# A nanobody against a Pseudomonas DUF6966 protein

Target, a DUF6966 domain-containing protein from Pseudomonas: MTFDVENSRAIRDVASQMIILLIDGGAGEWGRTLVLQVRNLDSDPESVASNILSMYSGMGSLNDVVLSKDGKILKKENDNLDDLRERLYQLCL

Starting nanobody, numbered sequentially along the chain: EVQLVESGGGLVQTGDSLRLSCAASGSTSRIYYSAWFRQAPGKQRELVARVLRRGGTYYADFAKVRFTISRDTAKQTVYLQMSSLRPEDTAVYYCAVRRGGVFYWGQGTQVTVSS

A model of the two together, with the target as the first chain:
């Protein structure tokens, strides 16, 4: 993937929305991991994209995260997370 | 809100091939991934393979060489192509999809592989 300013802005946008969902939905460690990656995006965008892609590897990865709160699965938020995590993957390819 | 119907199971001999089908209906547009699981008598249900909305696949070690998961989005159908079947592949095979963080399951289809 070739990186430019527009692509980095899109990654930041999508990741920022995901961070809110992840923290609010009981997956705060995943949210914190993305915060750290977004902080490095301006200085090293290709490494950030590669690191984000590695979060999708195998079972127990970002693909398997389910948002819940107070023992209840957050269906609408999970639908949104599903769309966002697919967009983030495509942006980092 | 997603309904799944498996088909294609049956009795086959060692070395045979078999294709399982899983037709999905209902609220299918936001399915994040589709999967096949299997459960042999006396064992826990285990993942065989999954395919993500974007087309990425994952296979259990026992399935990597011999099985292929695929999806026909126009038909809302997920397939499991099984080749070189062995008696240890005998199990009930279940289709599953995930949407909104919730798994939806089919009723299962029996695959029996005789020696």
């Amino acid at each position: 993937m070739t990186f430019d300013v527009e692509n980095s802005r899109a990654i930041r946008d999508v990741a920022s929305q995901m961070i809110i969902l992840l923290i609010d939905g009981g997956a705060g460690e995943w949210g914190r991991t993305l915060v750290l990656q977004v902080r490095n995006l301006d200085s090293d965008p290709e490494s950030v994209a590669s690191n984000i892609l590695s979060m999708y590897s195998g079972m127990g990865s970002l693909n398997d995260v389910v948002l819940s709160k107070d023992g209840k699965i957050l269906k609408k938020e999970n639908d949104n997370l599903d769309d966002l995590r697919e967009r983030l993957y495509q942006l980092c390819l | 809100e997603v309904q799944l119907v498996e088909s294609g199971g049956g009795l086959v001999q060692t070395g045979d091939s078999l294709r399982l089908s899983c037709a999905a209906s209902g609220s299918t547009s936001r399915i994040y991934y589709s999967a096949w699981f299997r459960q042999a008598p006396g064992k826990q249900r285990e993942l065989v393979a999954r395919v993500l909305r974007r087309g990425g696949t994952y296979y259990a070690d026992f399935a990597k060489v011999r099985f292929t998961i695929s999806r026909d989005t126009a038909k809302q159908t997920v397939y499991l192509q099984m080749s070189s079947l062995r008696p240890e592949d005998t199990a009930v095979y279940y289709c599953a999809v995930r949407r909104g963080g919730v798994f939806y399951w089919g009723q299962g289809t029996q695959v029996t592989v005789s020696s």

All structures and binding effects described here were computed rather than measured.

## The CDR loops around target D64, D79 and Y89

Round 1 made the CDR1 swap Y33N, replacing a tyrosine that only grazed target N63 and D64. It scored far below the starting design, which remained the working design. The variant could not be placed on the target with confidence. Such light contacts did not explain the loss, though the ring may have helped shape the binder's own loops.

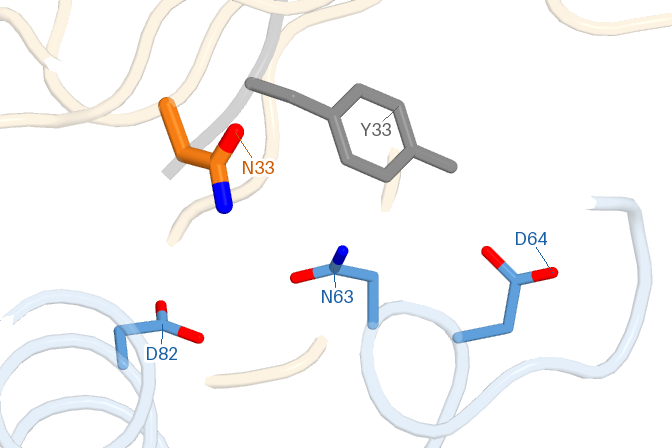
Y33N is shown near target N63, D64 and D82, with the old side chain gray, the new one orange and target residues blue. Each close-up shows one of several predicted models, with close polar atoms joined by dashes; the description keeps to bonds found in a majority of the models.

In round 2, G100S changed a CDR3 glycine whose backbone hydrogen-bonded to target D79. This ranked better and became the working design. The serine hydrogen-bonded to D79 and lay against target K75, while binder R30 lost a hydrogen bond to target N80 and binder R99 lost its salt bridge to D79. A small hydroxyl side chain probably suited the space beside the carboxylate.

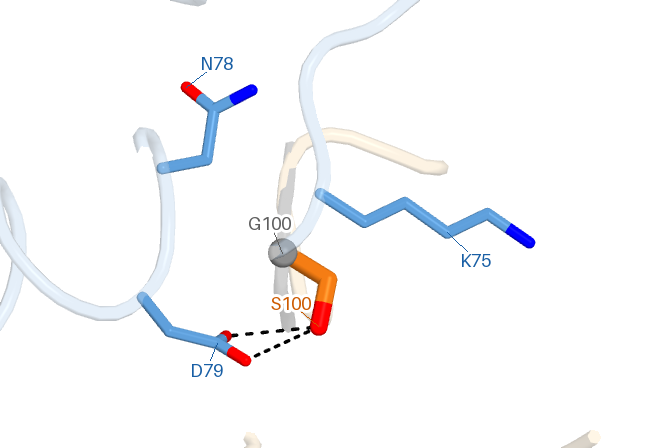
G100S is shown with target K75, N78 and D79.

Round 3 tried G56I in CDR2, where the glycine had no lasting contact with the target. The ranking was essentially unchanged, and the swap was not kept. The isoleucine reached target Y89, and binder R50 gained a salt bridge to target D64 and a hydrogen bond to the target backbone at G58. Any benefit may have been offset by the loss of glycine's backbone freedom.

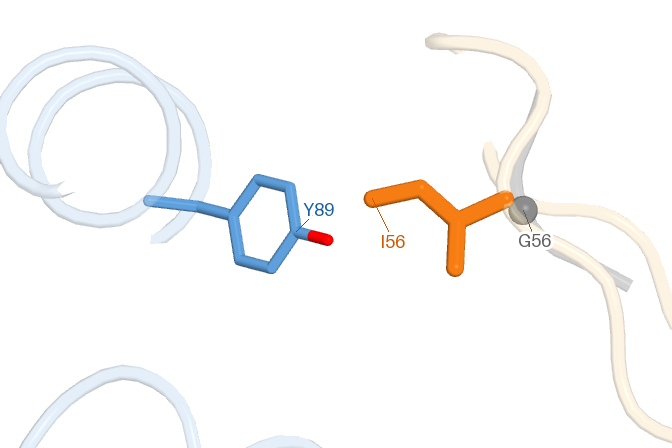
G56I is shown with target Y89.

Round 4 introduced Y33D, removing a ring that now brushed target M59 and D64. The calculation disfavored it, so the tyrosine stayed. The aspartate made no persistent target contact, although binder Y32, R50 and R98 gained polar interactions. As with asparagine, a short side chain may have failed to replace the ring's structural support.

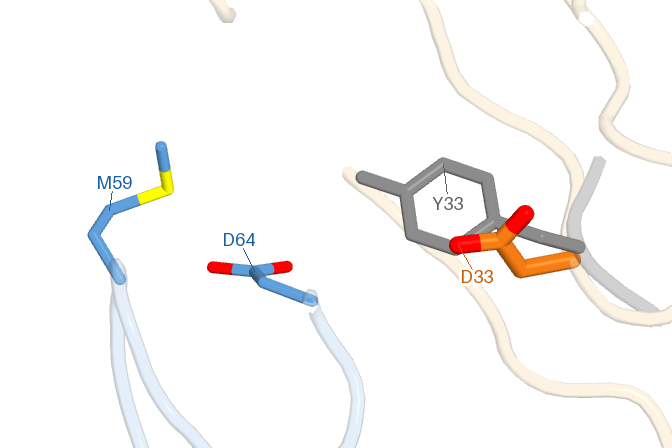
Y33D is shown with target M59 and D64.

The swap in round 5 was S100R, at the serine that touched target K75 and hydrogen-bonded to D79. It came out behind in the prediction, and serine was retained. The arginine rested against both residues but formed neither that hydrogen bond nor a salt bridge. Binder R30 also lost its packing and backbone hydrogen bond with D79, suggesting that the long side chain crowded this site.

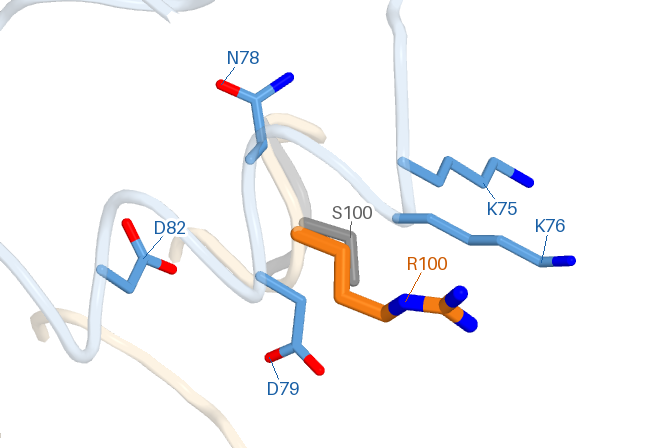
S100R is shown with target K75, K76, N78, D79 and D82.

## The target's acidic helical face and its surroundings

Round 6 tested Y32K in CDR1. The tyrosine had hydrogen-bonded to target N63 and packed against D82, R85 and E86. The variant ranked far worse and was dropped. Lysine formed salt bridges to target D83 and E86, and binder R50 and R98 gained polar contacts. However, binder R53 lost its bridge to D83, R30 its backbone bond to D79, and V102 its contact with target I73. New charge pairs apparently could not replace a broad ring with a hydrogen-bonding tip.

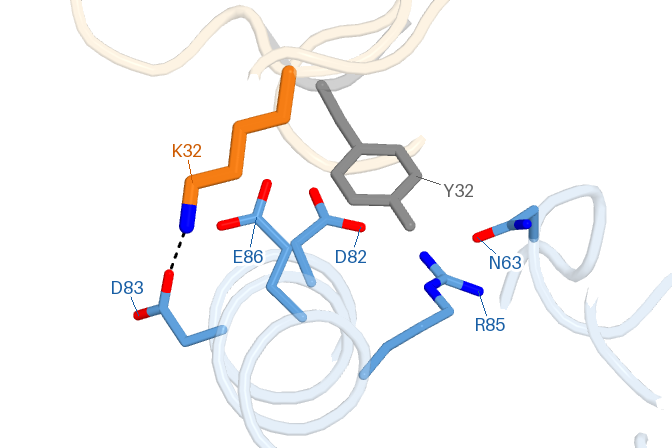
Y32K is shown with target N63, D82, D83, R85 and E86.

Round 7 replaced the same tyrosine, with the same contacts, through Y32V. This scored below the working design and was set aside. Valine touched only target D82, and binder R53 lost its bridges to D83 and E86, while binder R50 and R54 found new contacts. Both replacements suggested that tyrosine's shape and reach mattered, perhaps partly by positioning R53.

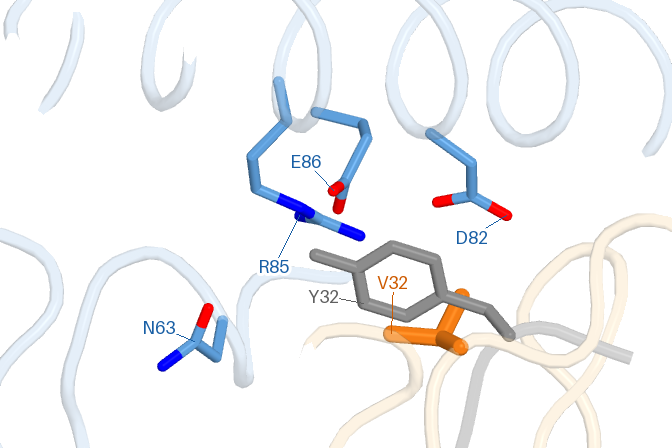
Y32V is shown with target N63, D82, R85 and E86.

With Y33H, round 8 returned to the tyrosine that lightly touched target M59 and D64. It scored about level with the working design and was not adopted. Histidine only grazed D64, binder Y32 settled against target N63, and R50 engaged target G58 and D64. A single aromatic ring seemed to preserve something that asparagine and aspartate had not.

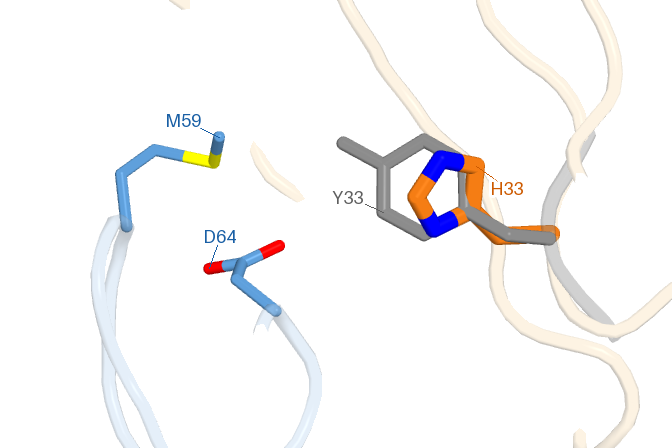
Y33H is shown with target M59 and D64.

Round 9 made R30Y in CDR1. The arginine had formed salt bridges to target D79 and D83, besides lying against D79 and hydrogen-bonding to its backbone. The prediction put this variant far behind, and arginine stayed. Tyrosine held no stable target contact, probably because a neutral ring could not reproduce the charge pairing with two aspartates.

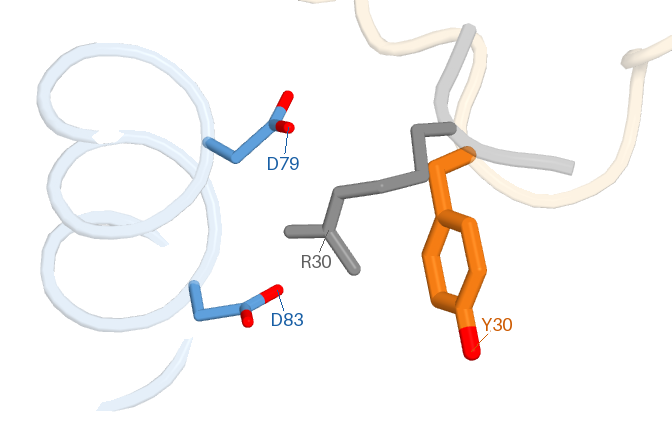
R30Y is shown with target D79 and D83.

In round 10, R98V replaced a CDR3 arginine that hydrogen-bonded to the backbone of target N63 and touched V66, while sitting near the like-charged target R85. The calculation strongly disfavored the swap, and it was discarded. No reliable bound arrangement emerged. Any relief of repulsion was presumably outweighed by losing the arginine's reach or its influence on loop shape.

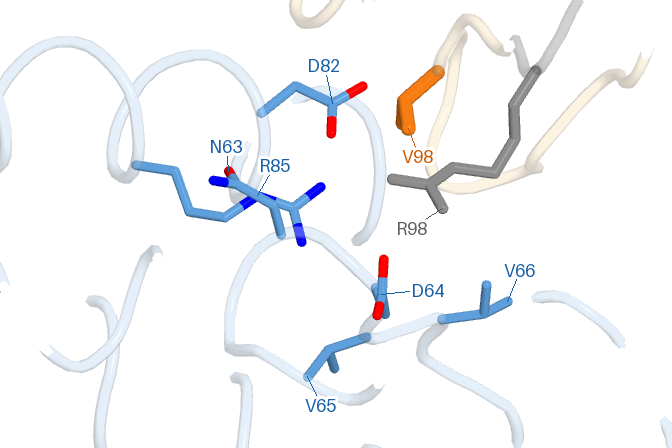
R98V is shown with target N63, D64, V65, V66, D82 and R85.

Round 11 tried R30H, again at the arginine bridging target D79 and D83. It ranked worse, leaving the working design as it was. Histidine packed against D79 but lost the salt bridges and the backbone bond, and new polar contacts from binder Y32 and R50 did not compensate. Histidine is mostly uncharged at neutral pH, so both swaps here pointed to a need for a long, positive side chain.

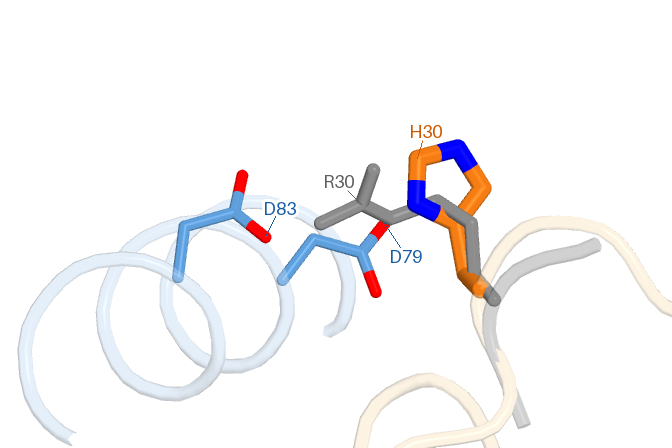
R30H is shown with target D79 and D83.

Round 12 brought R53F to CDR2, where the arginine bridged target D83 and E86 and lay along E86. The result scored below the working design and was not kept. Phenylalanine still touched E86 but could form no salt bridges, and binder Y32 lost its contact with E86. Packing alone seemed insufficient on this acidic surface.

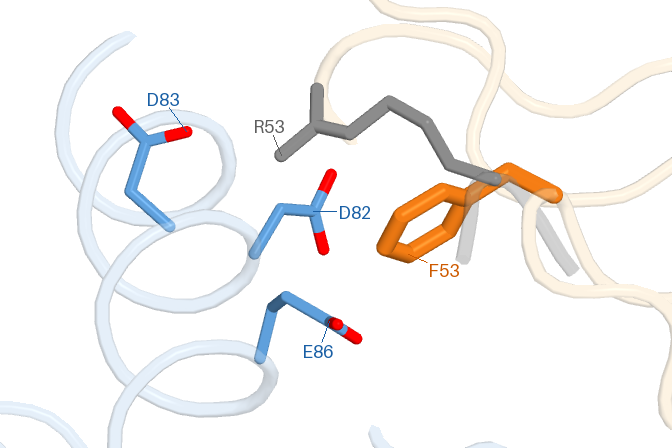
R53F is shown with target D82, D83 and E86.

## CDR2 and CDR1 along target S57 to D64 and E86

Round 13 made L52F, at a CDR2 leucine resting against target N63. The calculation favored it, and it joined G100S in the working design. Phenylalanine kept the N63 contact, binder Y32 gained packing on N63 and a hydrogen bond to target R85, and framework F37 reached target M59. Meanwhile binder Y58 lost M59, and R98 lost its contacts with N63 and V66. The larger, flatter side chain may have seated the neighbouring residues more snugly.

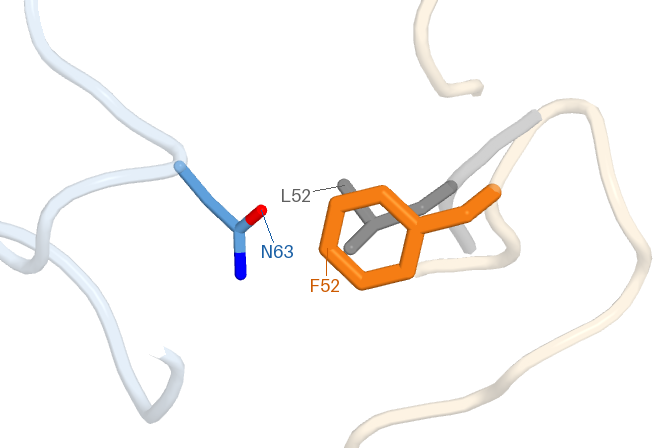
L52F is shown with target N63.

Round 14 reversed a charge with R53E, at the arginine paired with target D83 and E86. It came out far behind in the prediction and was dropped. Glutamate had no sustained target contact, binder Y32 lost E86, and F37 lost M59. Removing the positive charge had already been costly with phenylalanine, and a negative one probably added repulsion.

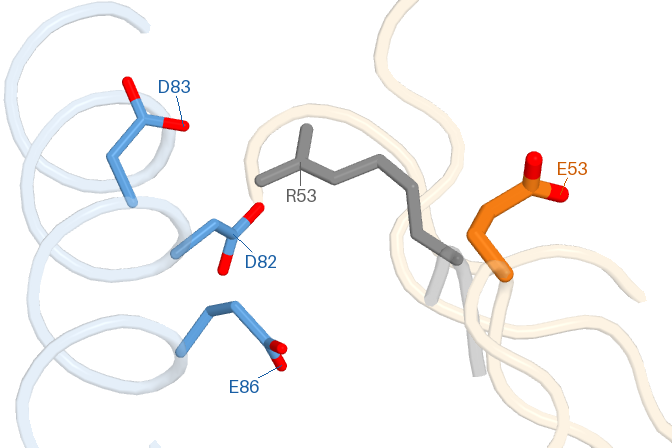
R53E is shown with target D82, D83 and E86.

In round 15, Y58E replaced a CDR2 tyrosine that lay against target S57 and G58. It scored above the working design and was carried forward. Glutamate still touched G58 and added a hydrogen bond to its backbone, although binder Y32 lost its bond to target R85. A carboxylate can accept a hydrogen bond from an exposed backbone NH, which may have suited this loop better than ring packing did.

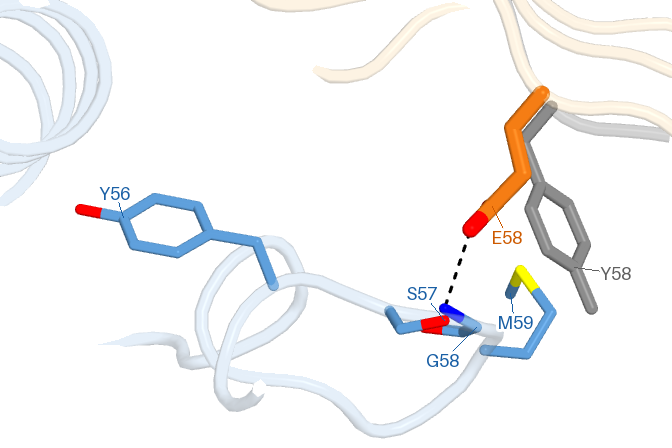
Y58E is shown with target Y56, S57, G58 and M59.

Round 16 tested Y33W, at a tyrosine that by then hydrogen-bonded to target D64. It ranked worse, and tyrosine was kept. Tryptophan lost that bond and only skimmed target N63 and D64. Aromatic character was evidently not enough, and the four swaps here suggested a space suited to a single ring.

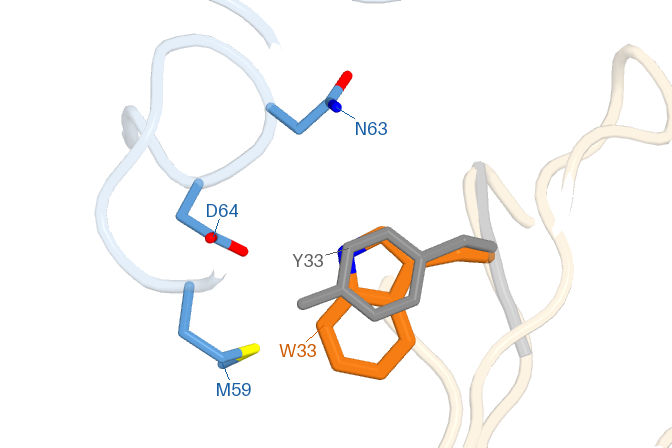
Y33W is shown with target M59, N63 and D64.

## The assembled interface

The best design combined G100S, L52F and Y58E. It ranked far better than the start, and its interface was predicted with confidence.

Its sequence was: EVQLVESGGGLVQTGDSLRLSCAASGSTSRIYYSAWFRQAPGKQRELVARVFRRGGTEYADFAKVRFTISRDTAKQTVYLQMSSLRPEDTAVYYCAVRRSGVFYWGQGTQVTVSS

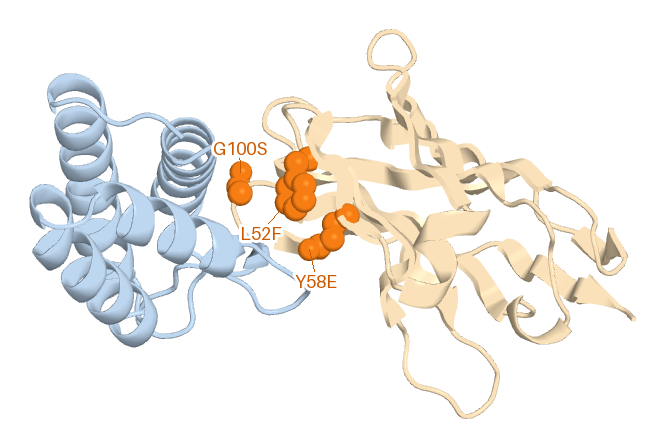
The whole final complex is shown with the target pale blue, the binder pale orange and the side chains that differ from the start as orange spheres.

## What this target wants from a binder

On the target's acidic helical face, the predictions favored long, positive side chains: binder R30 against D79 and D83, and R53 against D83 and E86. Between that face and target N63, they favored tyrosine at binder position 32. Position 33 did best with a single ring, tyrosine or histidine, near target D64.

The modelled gains came from a small hydrogen-bonding serine at position 100 beside target D79, phenylalanine at 52 against target N63, and glutamate at 58 on the target's G58 backbone. Binder R50, R54, F37, L47 and V102 also contacted the target but were never varied.

The predictions argued against neutral rings at binder positions 30 and 53, negative charge at 53, lysine or valine at 32, short or oversized residues at 33, and arginine at 100. They also favored arginine over valine at 98, although that was tested before R98 lost its target contacts. Extra contacts alone, whether packing at position 56 or salt bridges at 32, did not improve predicted binding.